User: The target is the plasmid maintenance system killer protein from Terriglobus roseus, possibly just one domain of it. The binder is a nanobody.

Target sequence: MTWARLAINCAAAEQVNLSLTRVALHATVEGVIGSFRHAGLEKFFKSGSKAGIQPAHASRLELQLGVLNAAEGPEDMAVPGWKLHALQGKLRGHYAVSVNGNWRMVFAFDGTDAILVDYSDYH

Starting nanobody: EVQLVESGGGLVQAGGSLRLFCAASGFTLDNDPIAWLRQAPGKRREWVALIYSDGSTYYADSVKDRFTISRDNAKNTVSLQMNSLKPEDTAIYFCARFRGFRISLWGQGTQVTVSS

The predicted pose of the binder on its target:
């Protein structure tokens, strides 16, 4: 169960004020990460294991995966410094954010769920 | 009780300045990544500024060179200095803490209103 779904239940508790309104705004974010293309990144997300990623990227990836898991669309990944952009060609419909150097996290959306999440070095 | 509390909002004329504070209560901020976000009426919440655990900072293009995020671990706060304010900066400003693959805490928000 994602934290977004827990927040939706809190909003249904019928308390209406600024703090509960902000919780309800978070609760309307119904996205989850539905699938990964990169097995090492998936293991990192699900267990915290760094074995399949570069350890130096762990802090950035943890933050990026956390935002992606709560995102309801690609625009929610427009975090300062991440250089969100749409991909072209055979990756049309996918988006990328910068991890470090030439490394990128790549993803698409199926409705509000992030899918085909990948992590690769681009030259 | 573990919470983030924003303060420093208010009404200011265009061209003026405000300093917002994000204070942690019941825990120590340490090096947790902290972001400021804002939400204007009828608009989606947008990212404003981010300070990472190593002290590096990032800003949305719309606020770059006008806003400065900084951390004061002695006071257990993160602040947002906002200069050269414009009417389009009018919004509720929120701070958020990142921990464990998620945004783990949100503040209640503080209103900033910039009059022309």
């Amino acid at each position: 169960m994602t934290w977004a779904r827990l927040a939706i239940n809190c909003a249904a508790a019928e308390q209406v004020n600024l703090s509960l309104t902000r919780v309800a705004l978070h609760a309307t974010v119904e996205g989850v990460i539905g699938s990964f293309r990169h097995a090492g990144l998936e293991k990192f997300f699900k267990s915290g294991s760094k074995a399949g990623i570069q350890p130096a990227h762990a802090s950035r990836l943890e933050l990026q995966l956390g935002v992606l898991n709560a995102a309801e669309g690609p625009e929610d990944m427009a975090v300062p410094g991440w250089k969100l952009h749409a991909l072209q060609g055979k990756l049309r419909g996918h988006y990328a954010v910068s991890v470090n150097g030439n490394w990128r996290m790549v993803f698409a959306f199926d409705g509000t769920d992030a899918i085909l999440v990948d992590y690769s070095d681009y030259h | 009780e573990v919470q983030l509390v924003e303060s420093g909002g208010g009404l200011v004329q265009a061209g003026g300045s405000l300093r917002l504070f994000c204070a942690a209560s019941g825990f120590t901020l340490d090096n947790d990544p902290i972001a400021w976000l804002r939400q204007a009426p009828g608009k989606r919440r947008e990212w404003v500024a981010l300070i990472y655990s190593d002290g590096s900072t990032y800003y949305a293009d719309s606020v770059k060179d006008r806003f400065t995020i900084s951390r004061d671990n002695a006071k257990n706060t993160v602040s947002l200095q906002m200069n050269s304010l414009k009417p389009e900066d009018t919004a509720i400003y929120f701070c958020a803490r990142f921990r464990g693959f998620r945004i783990s805490l949100w503040g209640q928000g503080t209103q900033v209103t910039v009059s022309s």

Where is the site?

Expert: It spans helical target residues, including F44, F45 and much of S59 to A70, and the loop from A78 to W82. Numbering is sequential along each chain, without an antibody scheme. All structures and binding effects here are computed predictions, not measurements.

User: The first trial combines Y to Q at position 52 in CDR2 with F to N at position 101 in CDR3. What do the originals touch?

Expert: Binder Y52 hydrogen-bonds to target R60 and W82 and rests against R60 and L63. F101 nestles among target F44, F45, E62 and L65. The pair is far inferior by the score, with no reliable pose. Losing aromatic packing may hurt, but neither mutation can be blamed separately.

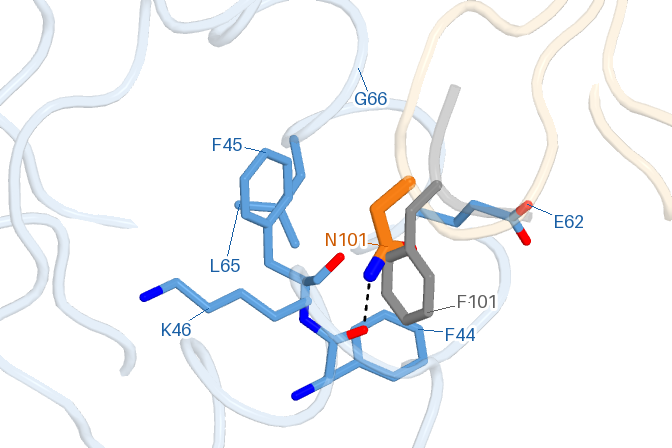
F to N at position 101 near target F44, F45, E62 and L65, with the old side chain gray, the new orange and the target blue. In every panel, a dashed line is a polar contact in that particular model; the text counts only contacts that most of the models share.

User: What about Y to F at position 52 alone?

Expert: This removes the hydroxyl from the tyrosine contacting target R60, L63 and W82. By the score it is far inferior, and its placement is uncertain. The position probably needs a polar group.

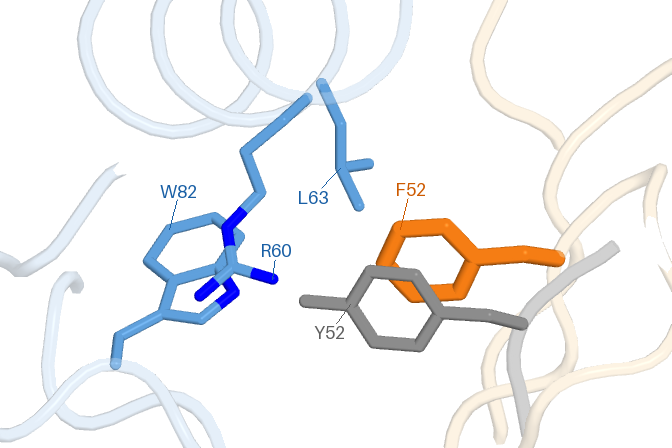
Y to F at position 52, with target R60, L63 and W82.

User: And F to V at position 98 in CDR3?

Expert: F98 lies against target L63 and V67. Valine is inferior by the score and yields no dependable pose. It may be too short for this hydrophobic patch.

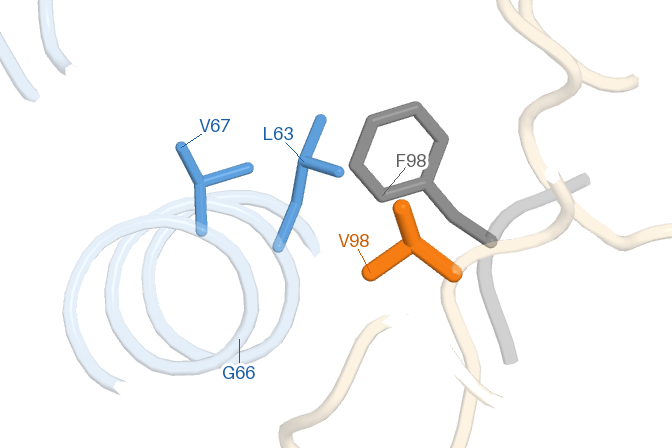
F to V at position 98, with target L63, G66 and V67.

User: How does Y to L at position 58 in CDR2 fare?

Expert: Y58 covers target P80 and G81. The variant is inferior by the score, without a trustworthy pose. Leucine's shape may suit that loop poorly.

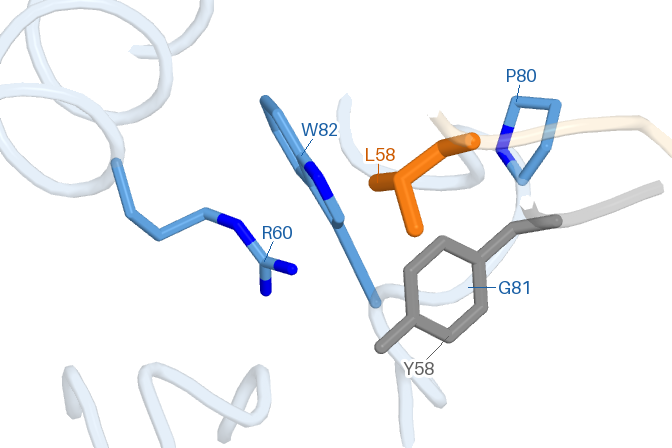
Y to L at position 58, with target R60, P80, G81 and W82.

User: What of R to I at position 102 in CDR3?

Expert: R102 only grazes target G66. Isoleucine proves far inferior by the score, with no convincing placement. So faint a contact does not explain the drop.

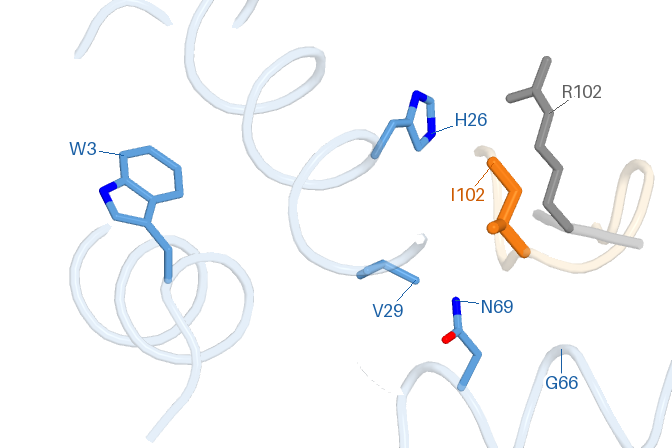
R to I at position 102, with target H26, G66 and N69.

User: Suppose G to R at position 100 accompanies R to W at position 102?

Expert: G100's backbone hydrogen-bonds to target E62, while R102 brushes G66. Together the mutations are far inferior by the score, leaving the pose unresolved. Added bulk could distort CDR3, though either change might be responsible.

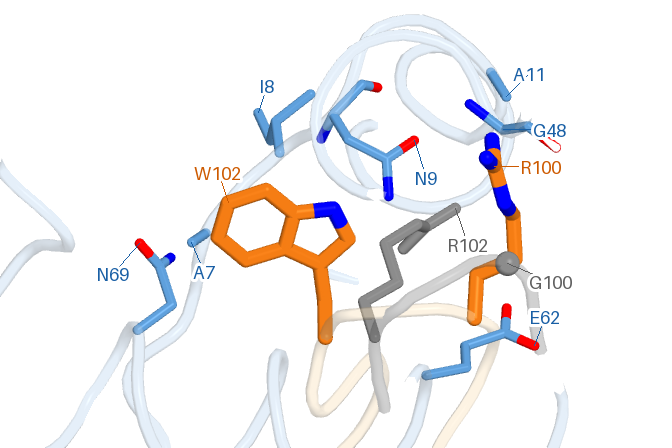
G to R at position 100 and R to W at position 102, with target residues including G48, E62 and N69.

User: What happens with Y to E at position 52?

Expert: The tyrosine again starts against target R60, L63 and W82. Glutamate is superior by the score and enters the working design. It forms a salt bridge with R60 and still touches L63. The pose shifts, bringing binder P33 onto L63, while binder R44 loses its salt bridge to target E72. Pairing opposite charges likely outweighs the lost ring.

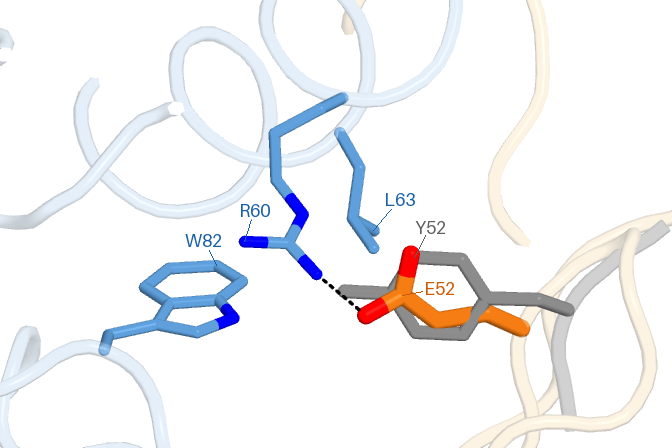
Y to E at position 52, with target R60, L63 and W82.

User: Next, L to E at position 50 in CDR2 with G to T at position 100?

Expert: L50 skims target L63, V79 and W82, and G100 bonds through its backbone to E62. This variant is far inferior to the working design by the score and has no reliable pose. Charge beside hydrophobic residues or a less flexible loop could each be responsible.

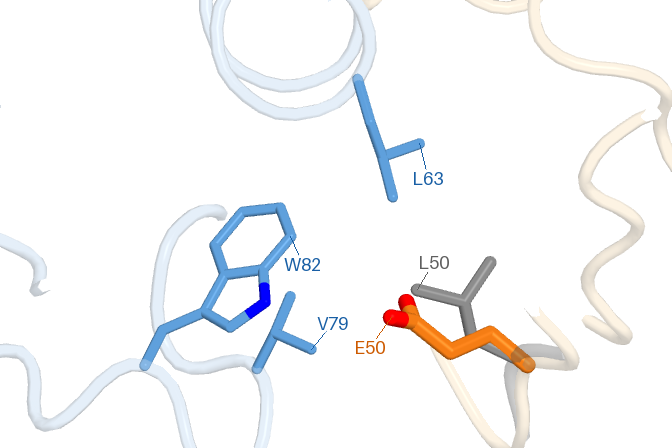
L to E at position 50, overlaid on the earlier design's pose, with target L63, V79 and W82.

User: And F to Y at position 101?

Expert: F101 now sits among target F44, F45, G48, E62 and L65. By the score, tyrosine is far inferior, with its placement in doubt. This largely nonpolar pocket may lack room or a partner for a hydroxyl.

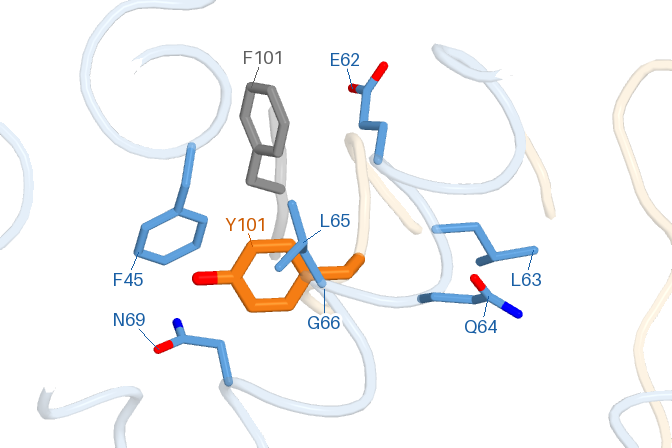
F to Y at position 101, overlaid on the earlier design's pose, with target F45, E62 and L65.

User: How about S to Q at position 53 in CDR2 plus F to I at position 98?

Expert: S53 scarcely reaches target S59, and F98 contacts L63 and V67. The combination is superior by the score, so both join the working design. Q53 hydrogen-bonds to S59 and I98 keeps the L63 contact. Binder F101 gains a backbone bond to target N69, and binder I103 meets A70. Glutamine's reach and a reseated CDR3 may both help, but the credit cannot be divided.

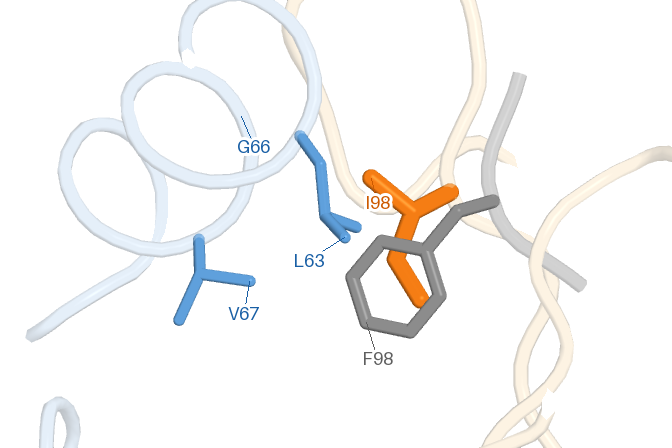
F to I at position 98, with target L63, G66 and V67.

User: What does R to L at position 99 in CDR3 do?

Expert: R99 has only a marginal contact with target E62. Leucine comes out superior by the score and is kept. It hardly touches E62 either, but the pose moves and binder I98 gains target G66 and V67. The benefit is probably indirect.

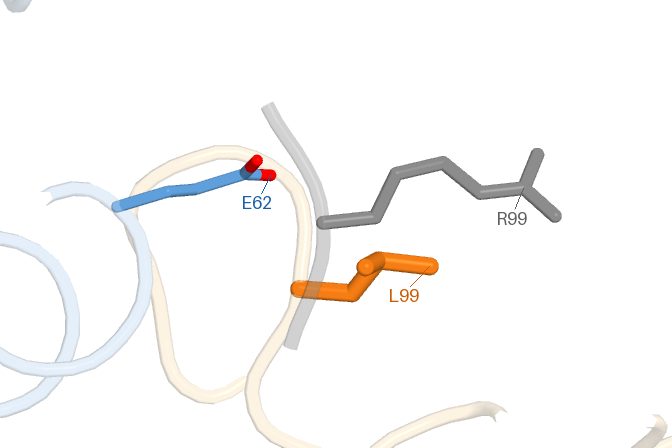
R to L at position 99, with target E62.

User: Then Q to T at position 53?

Expert: Q53 supplies the hydrogen bond to target S59. Threonine is inferior by the score. The pose changes and T53 makes no lasting target contact, suggesting that it is too short.

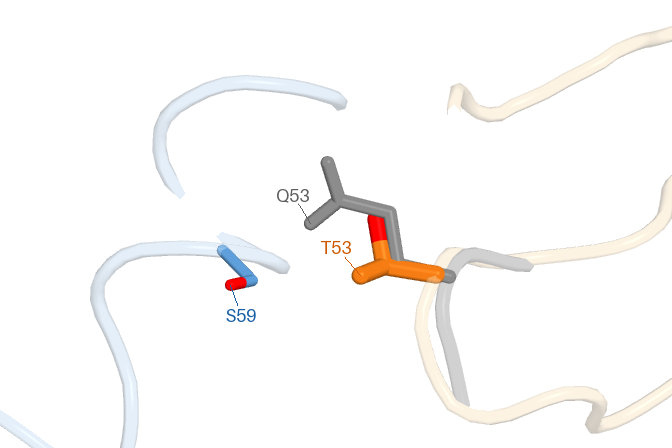
Q to T at position 53, with target S59.

User: And R to Y at position 102?

Expert: R102 lightly touches target G66 and N69. The result is far inferior by the score, with no dependable pose. Arginine's charge or flexibility may matter, but the contacts leave this unexplained.

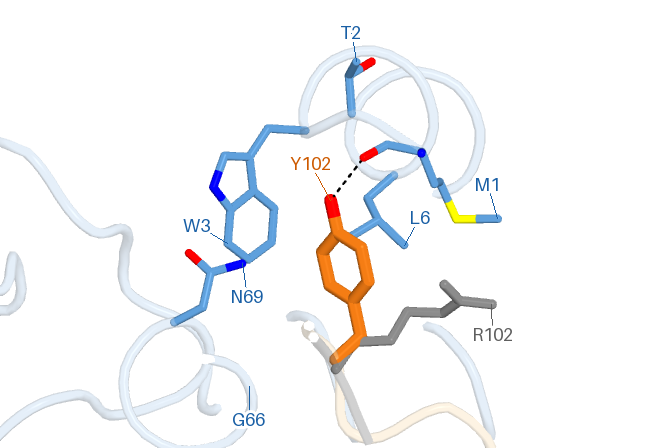
R to Y at position 102, with target W3, G66 and N69.

User: What about Y to T at position 58?

Expert: Y58 rests on target P80 and G81. Threonine is about level by the score, so the working design keeps tyrosine. In a shifted pose, T58 touches P80 and hydrogen-bonds to its backbone, perhaps compensating for the missing ring.

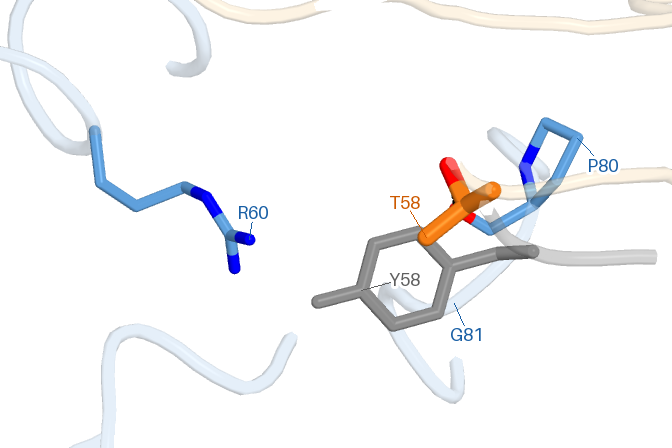
Y to T at position 58, with target R60, P80 and G81.

User: How does Y to R at position 59 in CDR2 do?

Expert: Binder Y59 just brushes target P80. By the score, arginine is superior, and it is carried forward. The pose shifts, yet R59 only brushes P80 too, so its contacts do not account for the gain.

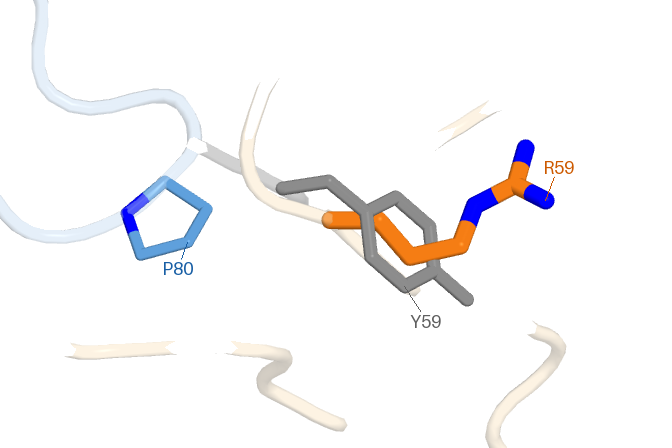
Y to R at position 59, with target P80.

User: What about F to Y at position 101 in this background?

Expert: F101 occupies the same pocket, with its backbone bonded to target N69. Tyrosine is again far inferior by the score and lacks a credible pose. The repeat strengthens the inference that the hydroxyl fits badly.

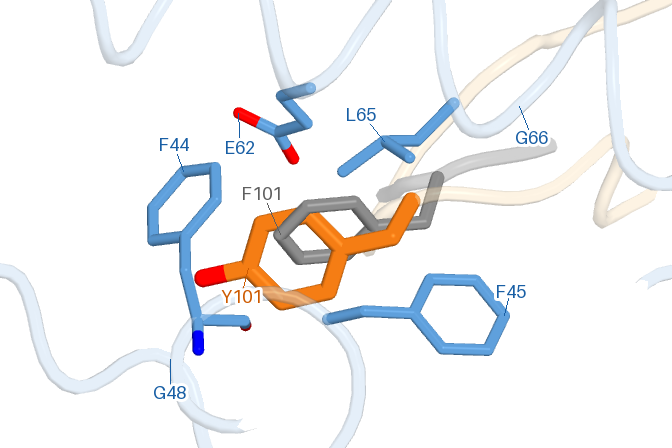
F to Y at position 101, with target F44, F45, G48, E62 and L65.

User: And Y to F at position 58?

Expert: Y58 now hydrogen-bonds to target R60 besides covering P80 and G81. Phenylalanine is essentially tied by the score, and tyrosine stays. The pose shifts, and F58 keeps the packing without the bond, which therefore seems dispensable.

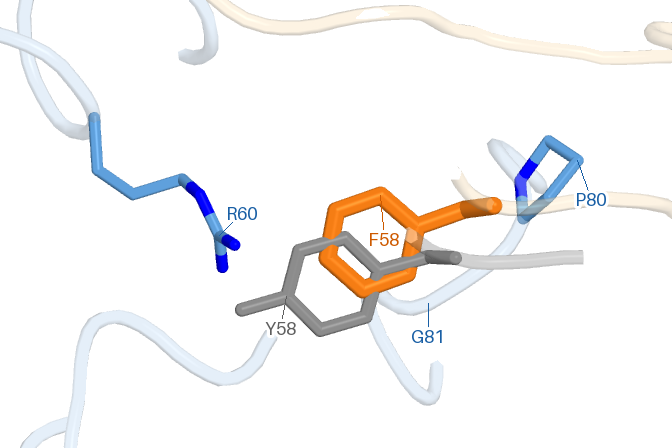
Y to F at position 58, with target R60, P80 and G81.

User: Which design is best overall?

Expert: The one carrying E52, Q53, R59, I98 and L99. It is far superior to the start by the score, with a confidently predicted interface.

Final nanobody: EVQLVESGGGLVQAGGSLRLFCAASGFTLDNDPIAWLRQAPGKRREWVALIEQDGSTYRADSVKDRFTISRDNAKNTVSLQMNSLKPEDTAIYFCARILGFRISLWGQGTQVTVSS

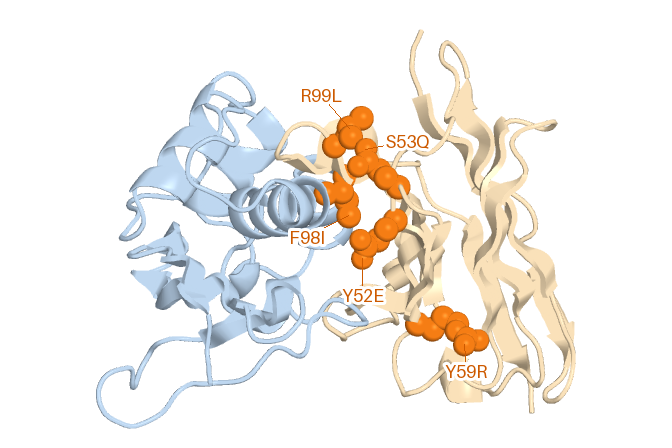
The final complex, with the target pale blue, the binder pale orange and side chains differing from the start as orange spheres.

User: So what does this target want from a binder?

Expert: The predictions favor phenylalanine at binder position 101 against target F44, F45 and L65, an acidic residue at 52 facing R60, and a long polar side chain at 53 reaching S59. Position 98 suits a hydrophobic residue larger than valine over L63 and V67, while 58 accepts tyrosine, phenylalanine or threonine against P80.

Framework residues also contribute modelled contacts, though neither is varied: binder W47 lies on target V67 and A78 to P80, and binder R44 pairs with E75 and D76. Binder R59, L99 and R102 are favored despite little direct contact.

The predictions argue against tyrosine at 101, phenylalanine at 52, threonine at 53, leucine at 58, valine at 98 and hydrophobic replacements at 102. Keeping L50 and G100 is prudent, although they change only in paired mutations.